# An antibody Fv against a bacterial plasmid stabilization system protein

The starting design was an antibody Fv, a pair of heavy and light variable domains, modelled against a bacterial plasmid stabilization system protein.

Target sequence: MKYEFHPAALQEYAEAVEFFAQKDRHQDFIDIIESSIFRVISAPERWPVVQGEIRRYLTPKFSYAILYRVFSDRVVIAAVMSCRRDPNYWQDRLES

Starting design: VH: QITLKESGPTLVKPTQTLTLTCTVSGFSLTDYRVHWIRQPPGKALEWLGVINEKGKTGYNAAFMSRLTITKDNSKNQVVLTMNNMDPVDTATYYCARIDVIDPDDEYWGQGTLVTVSS VL: DIQMTQSPSSLSASVGDRVTITCKASQDIGSVLAWYQQKPGKAPKLLIYDADYRATGVPDRFSGSGYGTDFTFTISSLQPEDIATYFCQQSLSPPWTFGQGTKLEIK

Predicted complex (target, then binder):
């Protein structure tokens, strides 16, 4: 299935990569995020709904979450966020 | 260099209001959020709430009806107010700077014991 | 609320022993688990975050593992200065919740 980022999700992903580059962890972080996205798009309805139509995939490392919504033809990544952030941080991104 | 210090009364009577001040140094409250966490003697830590960089708060629902967290950025102070104190609220109260992305960037105050007793 | 249950509640071991403490979350928290050390009269000290990542300056004998609901904290060779209470903490969902702690003593 195809996927795209909400603009705010892409921005925060880029900022996180820059942060982890300072700790020399950015390649591992990218690998985890990209593998997590591929798992999501391979079985989009496998992971739990956390609010409305938004689903949450918890990454195996880094304590990140991929928040996403499934459409008939694509997955939209609503957030790439640290799990320690406010859980409502992303809610205005995918208004119906 | 980065420090947090809790101050306020050490003894409070039941039904009274507790006010604790966390004075911070070495960082700006406009850049970092501050949490309040308490520990009853011999028991687990309890998260009370947080005030973020923009002044927005989040509270533990168990305390939400009697808990207020505010701050004054220019005074480097974060203030905890808890109404209607009860002996079960006897605990050591901590303020802590805990980063959302980098947990290594974590600083705790020394804590202040508050005893609630007649 | 996500409840964190630790086992055991207390533990007595000799210097050089391998010590293992477990923590169980009441629901899936992924890797969003930390381990803290607390000595009497002191604030908690972060040892492990993201379930398995050692905080800066923490000796190699401390380690963590687990994902989802079942987590393990290990001291590979107990030292005299490791006498403390150890507890887990989840930060996936507010309210952040802590295990009741494991008091570790040297026999």
């Amino acid at each position: 299935m195809k996927y795209e980022f909400h603009p705010a999700a892409l921005q925060e992903y880029a900022e996180a990569v820059e942060f982890f580059a300072q700790k020399d962890r950015h390649q591992d972080f990218i690998d985890i995020i990209e593998s997590s996205i591929f798992r999501v798009i391979s079985a989009p309805e496998r992971w739990p709904v956390v609010q409305g139509e938004i689903r949450r995939y918890l990454t195996p490392k880094f304590s990140y979450a991929i928040l996403y919504r499934v459409f008939s033809d694509r997955v939209v990544i609503a957030a790439v966020m640290s799990c320690r952030r406010d859980p409502n941080y992303w809610q205005d991104r995918l208004e119906s | 260099q980065i420090t947090l210090k809790e101050s306020g009364p050490t003894l409070v009577k039941p039904t009274q209001t507790l006010t604790l001040t966390c004075t911070v140094s070495g960082f700006s409250l406009t850049d970092y959020r501050v949490h309040w966490i308490r520990q009853p003697p011999g028991k687990a830590l309890e998260w009370l709430g947080v005030i973020n960089e923009k002044g927005k708060t989040g509270y533990n629902a168990a305390f939400m009806s009697r808990l207020t967290i505010t701050k004054d950025n220019s005074k480097n102070q974060v203030v905890l107010t808890m109404n209607n104190m009860d002996p079960v609220d006897t605990a050591t109260y901590y303020c802590a700077r805990i980063d959302v992305i980098d947990p290594d960037d974590e600083y705790w105050g020394q804590g202040t014991l508050v005893t609630v007793s007649s | 609320d996500i409840q964190m249950t630790q086992s055991p509640s207390s533990l007595s071991a000799s210097v050089g022993d391998r010590v293992t403490i477990t923590c169980k979350a009441s629901q899936d928290i992924g890797s969003v688990l930390a381990w803290y050390q607390q000595k009497p009269g002191k604030a908690p000290k972060l040892l492990i975050y993201d379930a398995d990542y050692r905080a800066t300056g923490v000796p190699d004998r401390f380690s963590g593992s687990g994902y989802g609901t079942d987590f393990t904290f290990t001291i590979s060779s107990l030292q005299p200065e490791d006498i403390a209470t150890y507890f887990c903490q989840q930060s996936l969902s507010p309210p952040w919740t802590f295990g009741q702690g494991t008091k570790l003593e040297i026999k």

Numbering runs sequentially along each chain, not by an antibody scheme. Binder residues are labelled heavy or light.

The heavy chain met the target through CDR-H3. Heavy V100 lay against target loop residues R84 and R85, heavy I101 and D102 leaned on target F19 in a helix, and heavy D102 formed a salt bridge with target K23. Light S31, V32 and D50 gathered around target S63, while light L92 rested on target R56, L58 and C83.

Nothing was measured in a lab: every structure and outcome here was computed. Each trial was built on, and compared with, the best design so far, called the incumbent.

## 1. Heavy V100D, light D52Q and light L92I

With heavy V100D, light D52Q and light L92I, computed binding went down sharply. Heavy V100 and light L92 had both sat against the target, whereas light D52 had no lasting contact. The variant could not be placed reliably, so there were no new contacts to explain the loss, and no change could be singled out.

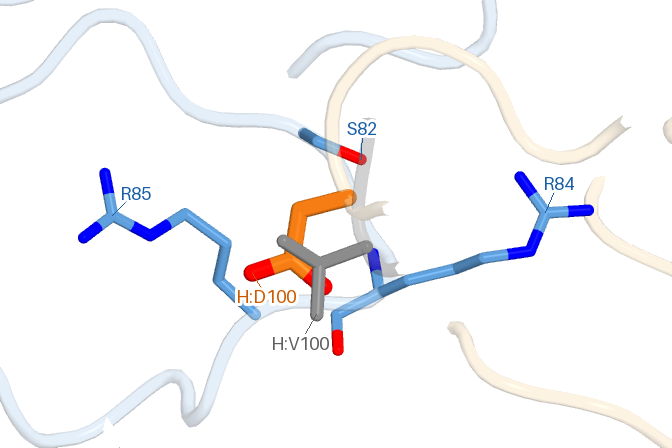
Heavy V100D beside target S82, R84 and R85, with the old side chain gray, the new one orange and target residues blue. These views use one predicted model apiece and draw its polar contacts as dashes; a bond that most other predictions lack is treated as absent in the text.

## 2. Heavy D102T, light I29T and light S31Y

Heavy D102T, light I29T and light S31Y were together predicted to be very harmful. Heavy D102 had paired with target K23, light I29 had grazed target L58, and light S31 had hydrogen-bonded to target S63. Tyrosine may have been too bulky for the serine's place, but no dependable complex emerged to support that guess.

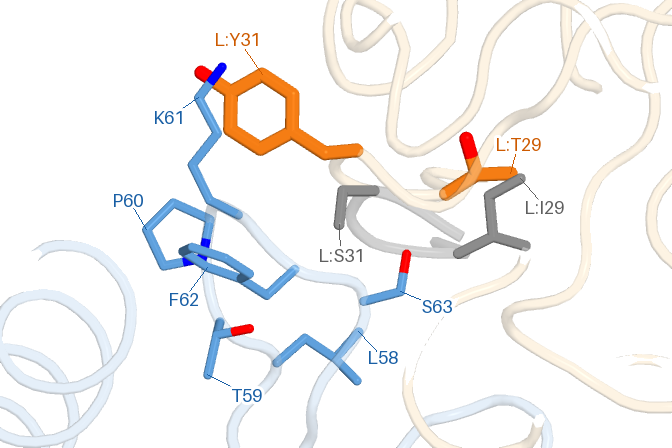
Light S31Y and I29T with the target stretch from L58 to S63.

## 3. Heavy R33E, G58T and I101Y

Heavy R33E, G58T and I101Y sent computed binding up by a large margin, and this variant became the incumbent.

Neither heavy R33 nor heavy G58 had held a steady contact. Heavy E33 now formed a salt bridge with target R85 and a hydrogen bond to the backbone of target D86, despite lying near that residue's negative charge. Heavy T58 hydrogen-bonded to target D86 and N88 and rested on target P87. Heavy Y101 kept the isoleucine's contact with target F19, lost its backbone hydrogen bond to target R84, and reached target A16 and Y64.

Nearby, heavy V50 and N52 closed onto target D86 and heavy E53 paired with target R85, while light S31 lost some of its bonding to target S63. Charge matching, new hydrogen bonds and a broader ring against the helix could all have contributed, so the credit belonged to the set.

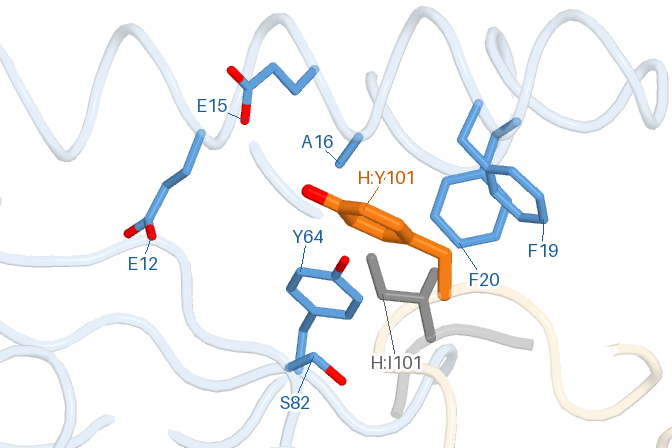
Heavy I101Y among target residues including E15, A16, F19 and Y64.

## 4. Heavy E106Y

Heavy E106Y was computed to be unfavorable. The glutamate had formed a salt bridge with target R84, which the tyrosine only brushed. The likely cost was the loss of a negative partner for the arginine, something a neutral ring could not replace.

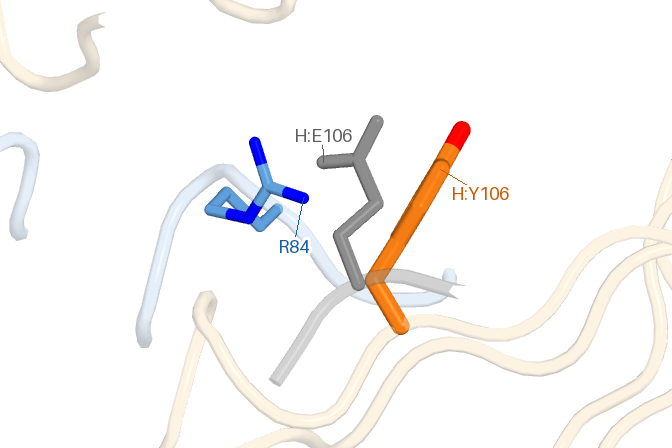
Heavy E106Y next to target R84.

## 5. Heavy D102L

Heavy D102L was predicted to be harmless but offered no gain, so the incumbent stayed. Leucine kept the contact with target F19 and gave up the salt bridge to target K23. Its neighbours adjusted, with heavy P103 meeting target F19 and heavy Y101 trading that residue for target E12. The salt bridge appeared dispensable, or at least easily offset.

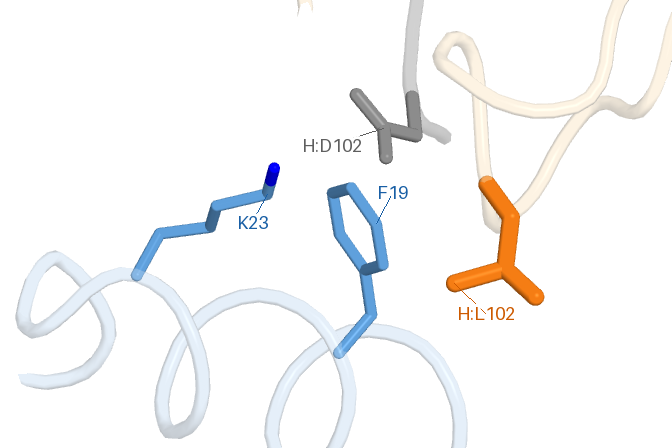
Heavy D102L with target F19 and K23.

## 6. Heavy E33N, K54H and V100Q

Combining heavy E33N, K54H and V100Q drove computed binding far down. In the incumbent, heavy E33 and V100 had both engaged target R85, and heavy K54 had no stable partner. Removing the charge that faced this arginine was one plausible cause, but the changes came together and the variant's position on the target was uncertain.

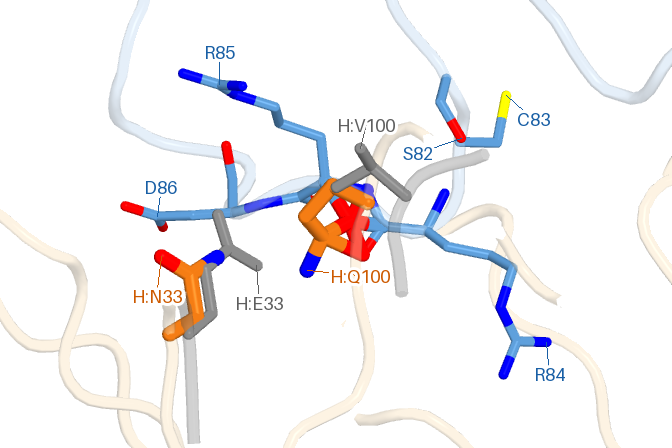
Heavy V100Q and E33N along target residues S82 to D86.

## 7. Light W96F

Light W96F left computed binding about level and was not kept. The tryptophan had lain against target R84, while the smaller phenylalanine only skimmed it and the surrounding loop. Light Y36 gained a hydrogen bond to the same arginine, which may have made up for the looser fit.

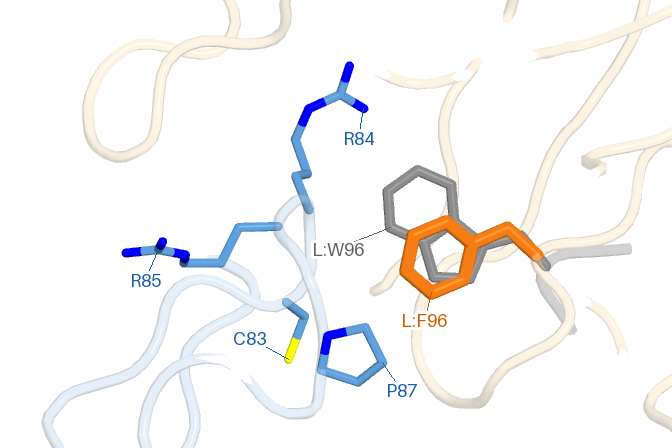
Light W96F with target C83, R84, R85 and P87.

## 8. Light V32E

On its own, light V32E was computed to be highly unfavorable. The valine had nestled among target L58, S63 and C83, and with glutamate there the Fv found no trustworthy placement. This partly nonpolar spot probably could not accommodate a longer, charged side chain, since burying a carboxylate without a counter-charge is costly.

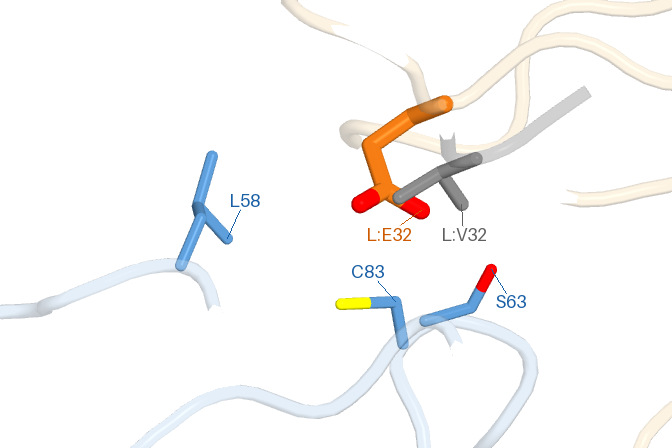
Light V32E amid target L58, S63 and C83.

## 9. Heavy D104P

Computed binding went down with heavy D104P. The aspartate had made a salt bridge with target K23, whereas the proline lay against target R84. Either the lost charge pair or proline's restriction of the CDR-H3 backbone could have been responsible.

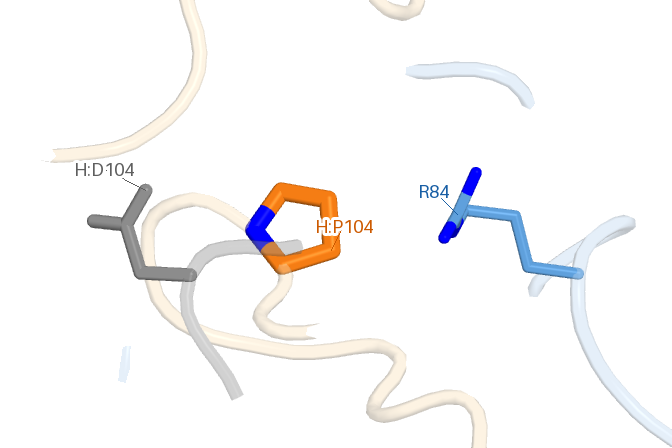
Heavy D104P near target R84, with the old binder laid onto the new pose.

## 10. Heavy T58L

Heavy T58L was predicted to be very harmful. Leucine still touched target P87, but it had no hydroxyl to continue the threonine's hydrogen bonds to target D86 and N88. Farther away, heavy D102 lost its salt bridge to target K23. This isolated change suggested that heavy position 58 needed a small polar group, and that nonpolar contact alone was a poor substitute.

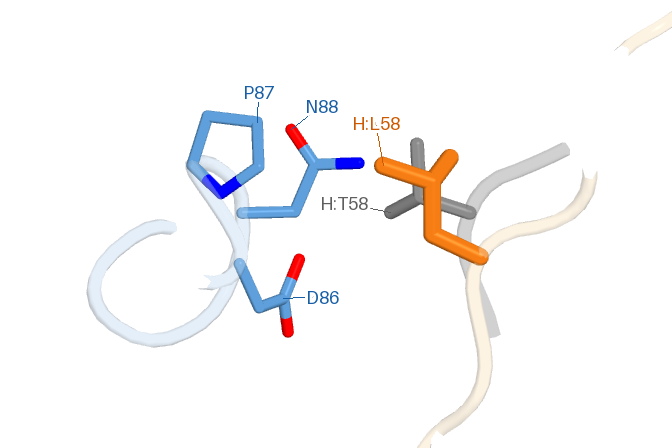
Heavy T58L facing target D86, P87 and N88.

## 11. Light S93W

Light S93W made no appreciable difference to computed binding, and the incumbent stood. The serine had no regular partner, while the tryptophan lay along target R56. Light V32 meanwhile lost its contact with target C83, so the added surface may have been cancelled out.

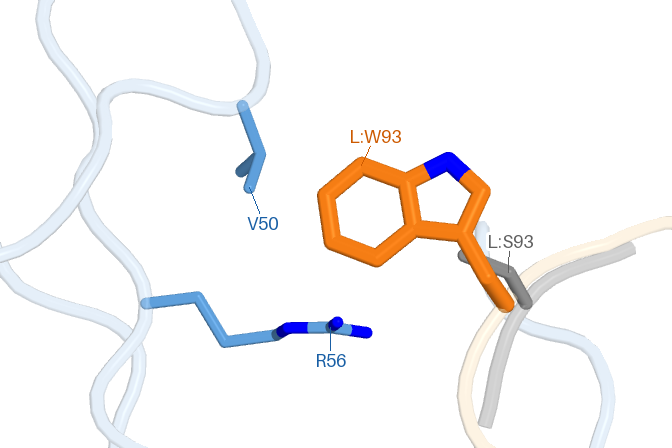
Light S93W with target V50 and R56.

## 12. Light S93N

Light S93N was predicted to be helpful and was carried forward. Asparagine hydrogen-bonded to target R56, which the shorter serine had not steadily reached. Set beside the tryptophan result, this suggested that a well-placed hydrogen-bond acceptor suited the arginine better than bulk did.

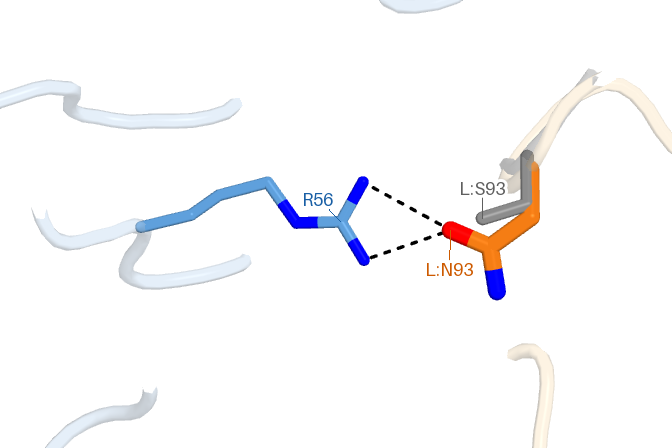
Light S93N beside target R56.

## 13. Heavy I98L, light Y53V and light L92F

Heavy I98L, light Y53V and light L92F were computed to be unfavorable as a group. Heavy L98 only grazed target R84, where isoleucine had fitted closely, and light V53 scarcely reached target R25, where tyrosine had rested. Light F92 kept target L58 and the backbone hydrogen bond to target R56 but no longer lay against that arginine.

Light W96 also shifted from target R84 and R85 to P87. Looser packing at several sites seemed to outweigh a new salt bridge between heavy K56 and target D92.

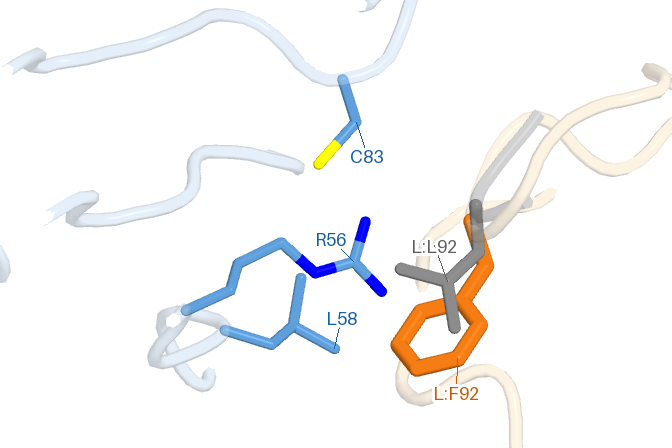
Light L92F with target R56, L58 and C83.

## 14. Heavy D102G

With heavy D102G, computed binding went up, giving a new incumbent. By this stage the aspartate had simply rested on target F19, without its earlier salt bridge, and glycine made only faint contact with target F19 and F20.

The gains appeared nearby: heavy Y101 made a backbone hydrogen bond to target Y64, and heavy D104 settled against target K23. Because leucine had removed the charge without benefit, glycine's small size or flexibility was the likelier explanation, perhaps letting the loop seat better.

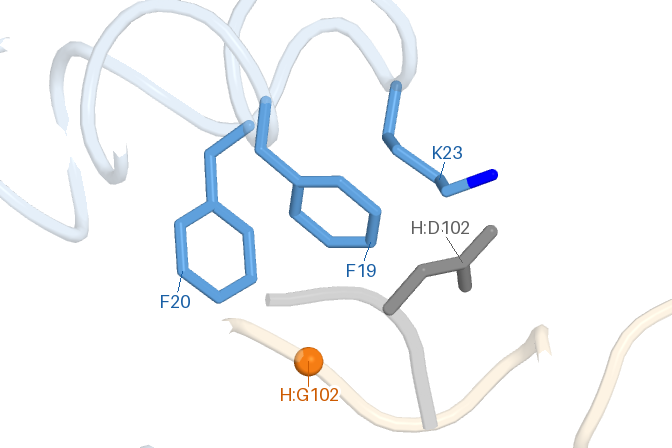
Heavy D102G near target F19, F20 and K23.

## 15. Heavy G102D, light S91D and light W96F

Computed binding fell steeply with heavy G102D, light S91D and light W96F. Heavy D102 returned to target F19, and light F96 lost the tryptophan's contact with target R84. Light D91 gained a salt bridge to that arginine but gave up the serine's hydrogen bond to the backbone of target C83. Light V32 and L92 lost contacts as well.

The reversion undid a favorable change, and light W96F had been neutral in an earlier background. Light S91D may therefore have added to the damage, though it was never tested alone.

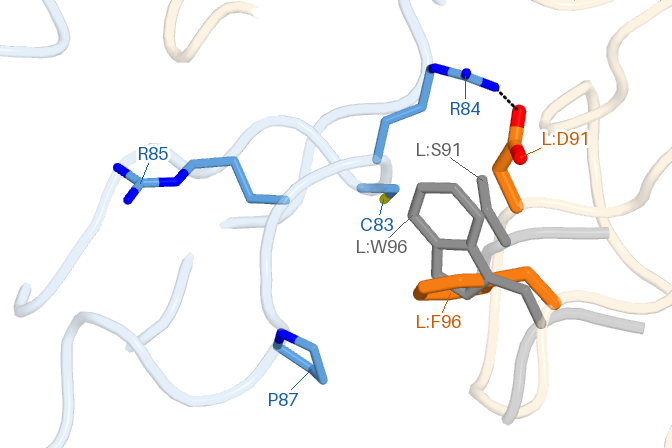
Light W96F and S91D around target C83, R84, R85 and P87.

## 16. Light S31I

Light S31I was predicted to be harmful. The serine had only skirted target P60, K61 and S63, whereas isoleucine pressed against target P60 and K61. Light V32 then lost target L58, and light D50 lost its packing with target K61. The larger side chain may have displaced its neighbours, and new salt bridges from heavy K56 to target D92 and heavy D105 to target K23 did not compensate.

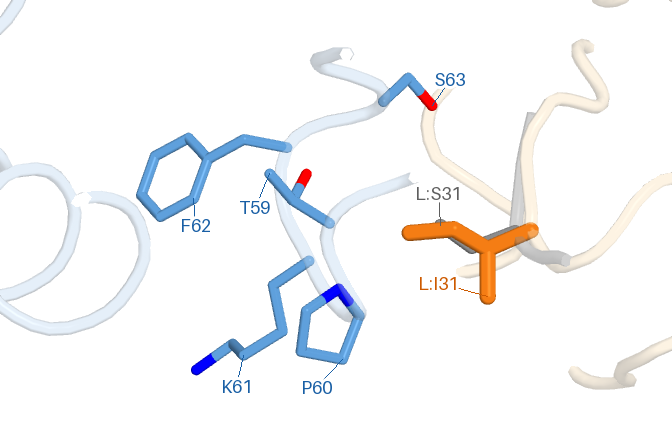
Light S31I along target residues T59 to S63.

## 17. Heavy N52Y, heavy E53K and light L92Q

Together, heavy N52Y, heavy E53K and light L92Q were computed to be strongly unfavorable. Heavy N52 had hydrogen-bonded to target D86, heavy E53 had paired with target R85, and light L92 had covered target R56 and L58. A lysine facing an arginine would be expected to repel it, but without a credible model of the complex the blame could not be divided.

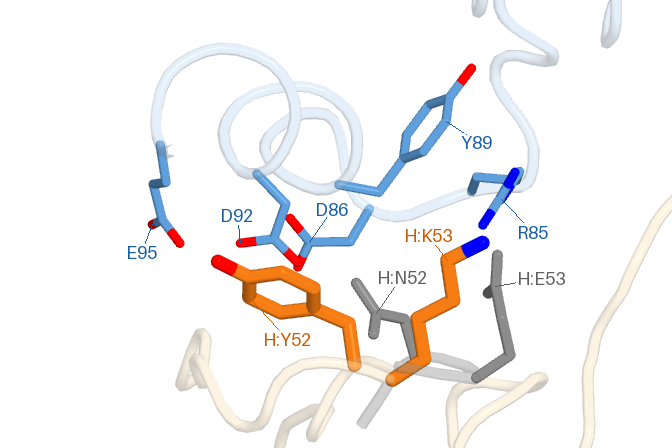
Heavy N52Y and E53K with target residues including R85, D86, Y89 and D92.

## 18. Light Y53W

Light Y53W was predicted to be neutral and was not adopted. Tryptophan kept the tyrosine's contact with target R25 and extended to target F20 and F62. The contacts did not explain why this broader footprint brought no benefit.

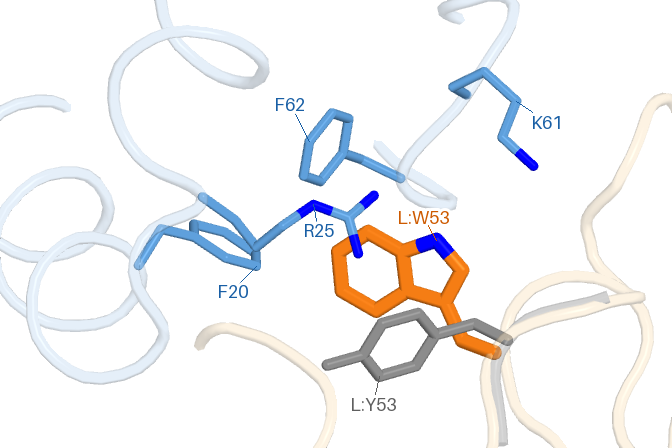
Light Y53W among target F20, R25, K61 and F62.

## The best design and what the target favored

The best design was the incumbent from trial 14, carrying heavy R33E, G58T, I101Y and D102G with light S93N. Its computed binding was far above that of the start, and its interface was predicted with confidence.

Final design: VH: QITLKESGPTLVKPTQTLTLTCTVSGFSLTDYEVHWIRQPPGKALEWLGVINEKGKTTYNAAFMSRLTITKDNSKNQVVLTMNNMDPVDTATYYCARIDVYGPDDEYWGQGTLVTVSS VL: DIQMTQSPSSLSASVGDRVTITCKASQDIGSVLAWYQQKPGKAPKLLIYDADYRATGVPDRFSGSGYGTDFTFTISSLQPEDIATYFCQQSLNPPWTFGQGTKLEIK

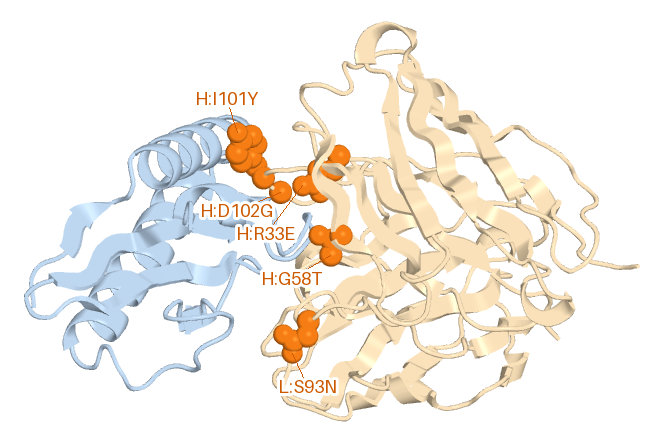
The whole final complex, with the target pale blue, the binder pale orange and side chains that differ from the start as orange spheres.

The predictions favored acidic and small polar partners for the target loop from R84 to N88. Heavy E33 and E53 paired with target R85, heavy E106 paired with target R84, and heavy N52 and T58 hydrogen-bonded to target D86. Single changes supported heavy T58 and E106 most directly, while evidence for the others came from combinations.

At the target helix, the preferred arrangement was an aromatic heavy Y101 against target F19, glycine at heavy 102, and an acidic heavy D104 facing target K23. On the light chain, it was a small residue at 31, a compact nonpolar one at 32, and an asparagine at 93 to hydrogen-bond with target R56. Light L92 also seemed worth keeping, although it was only replaced alongside other changes.

The predictions argued against glutamate at light 32, bulk at light 31, leucine at heavy 58, and replacing the acids at heavy 104 and 106. Tryptophan at light 53 or 93 added contact without raising computed binding, suggesting that matched charges, hydrogen bonds and close fit mattered more here than extra surface.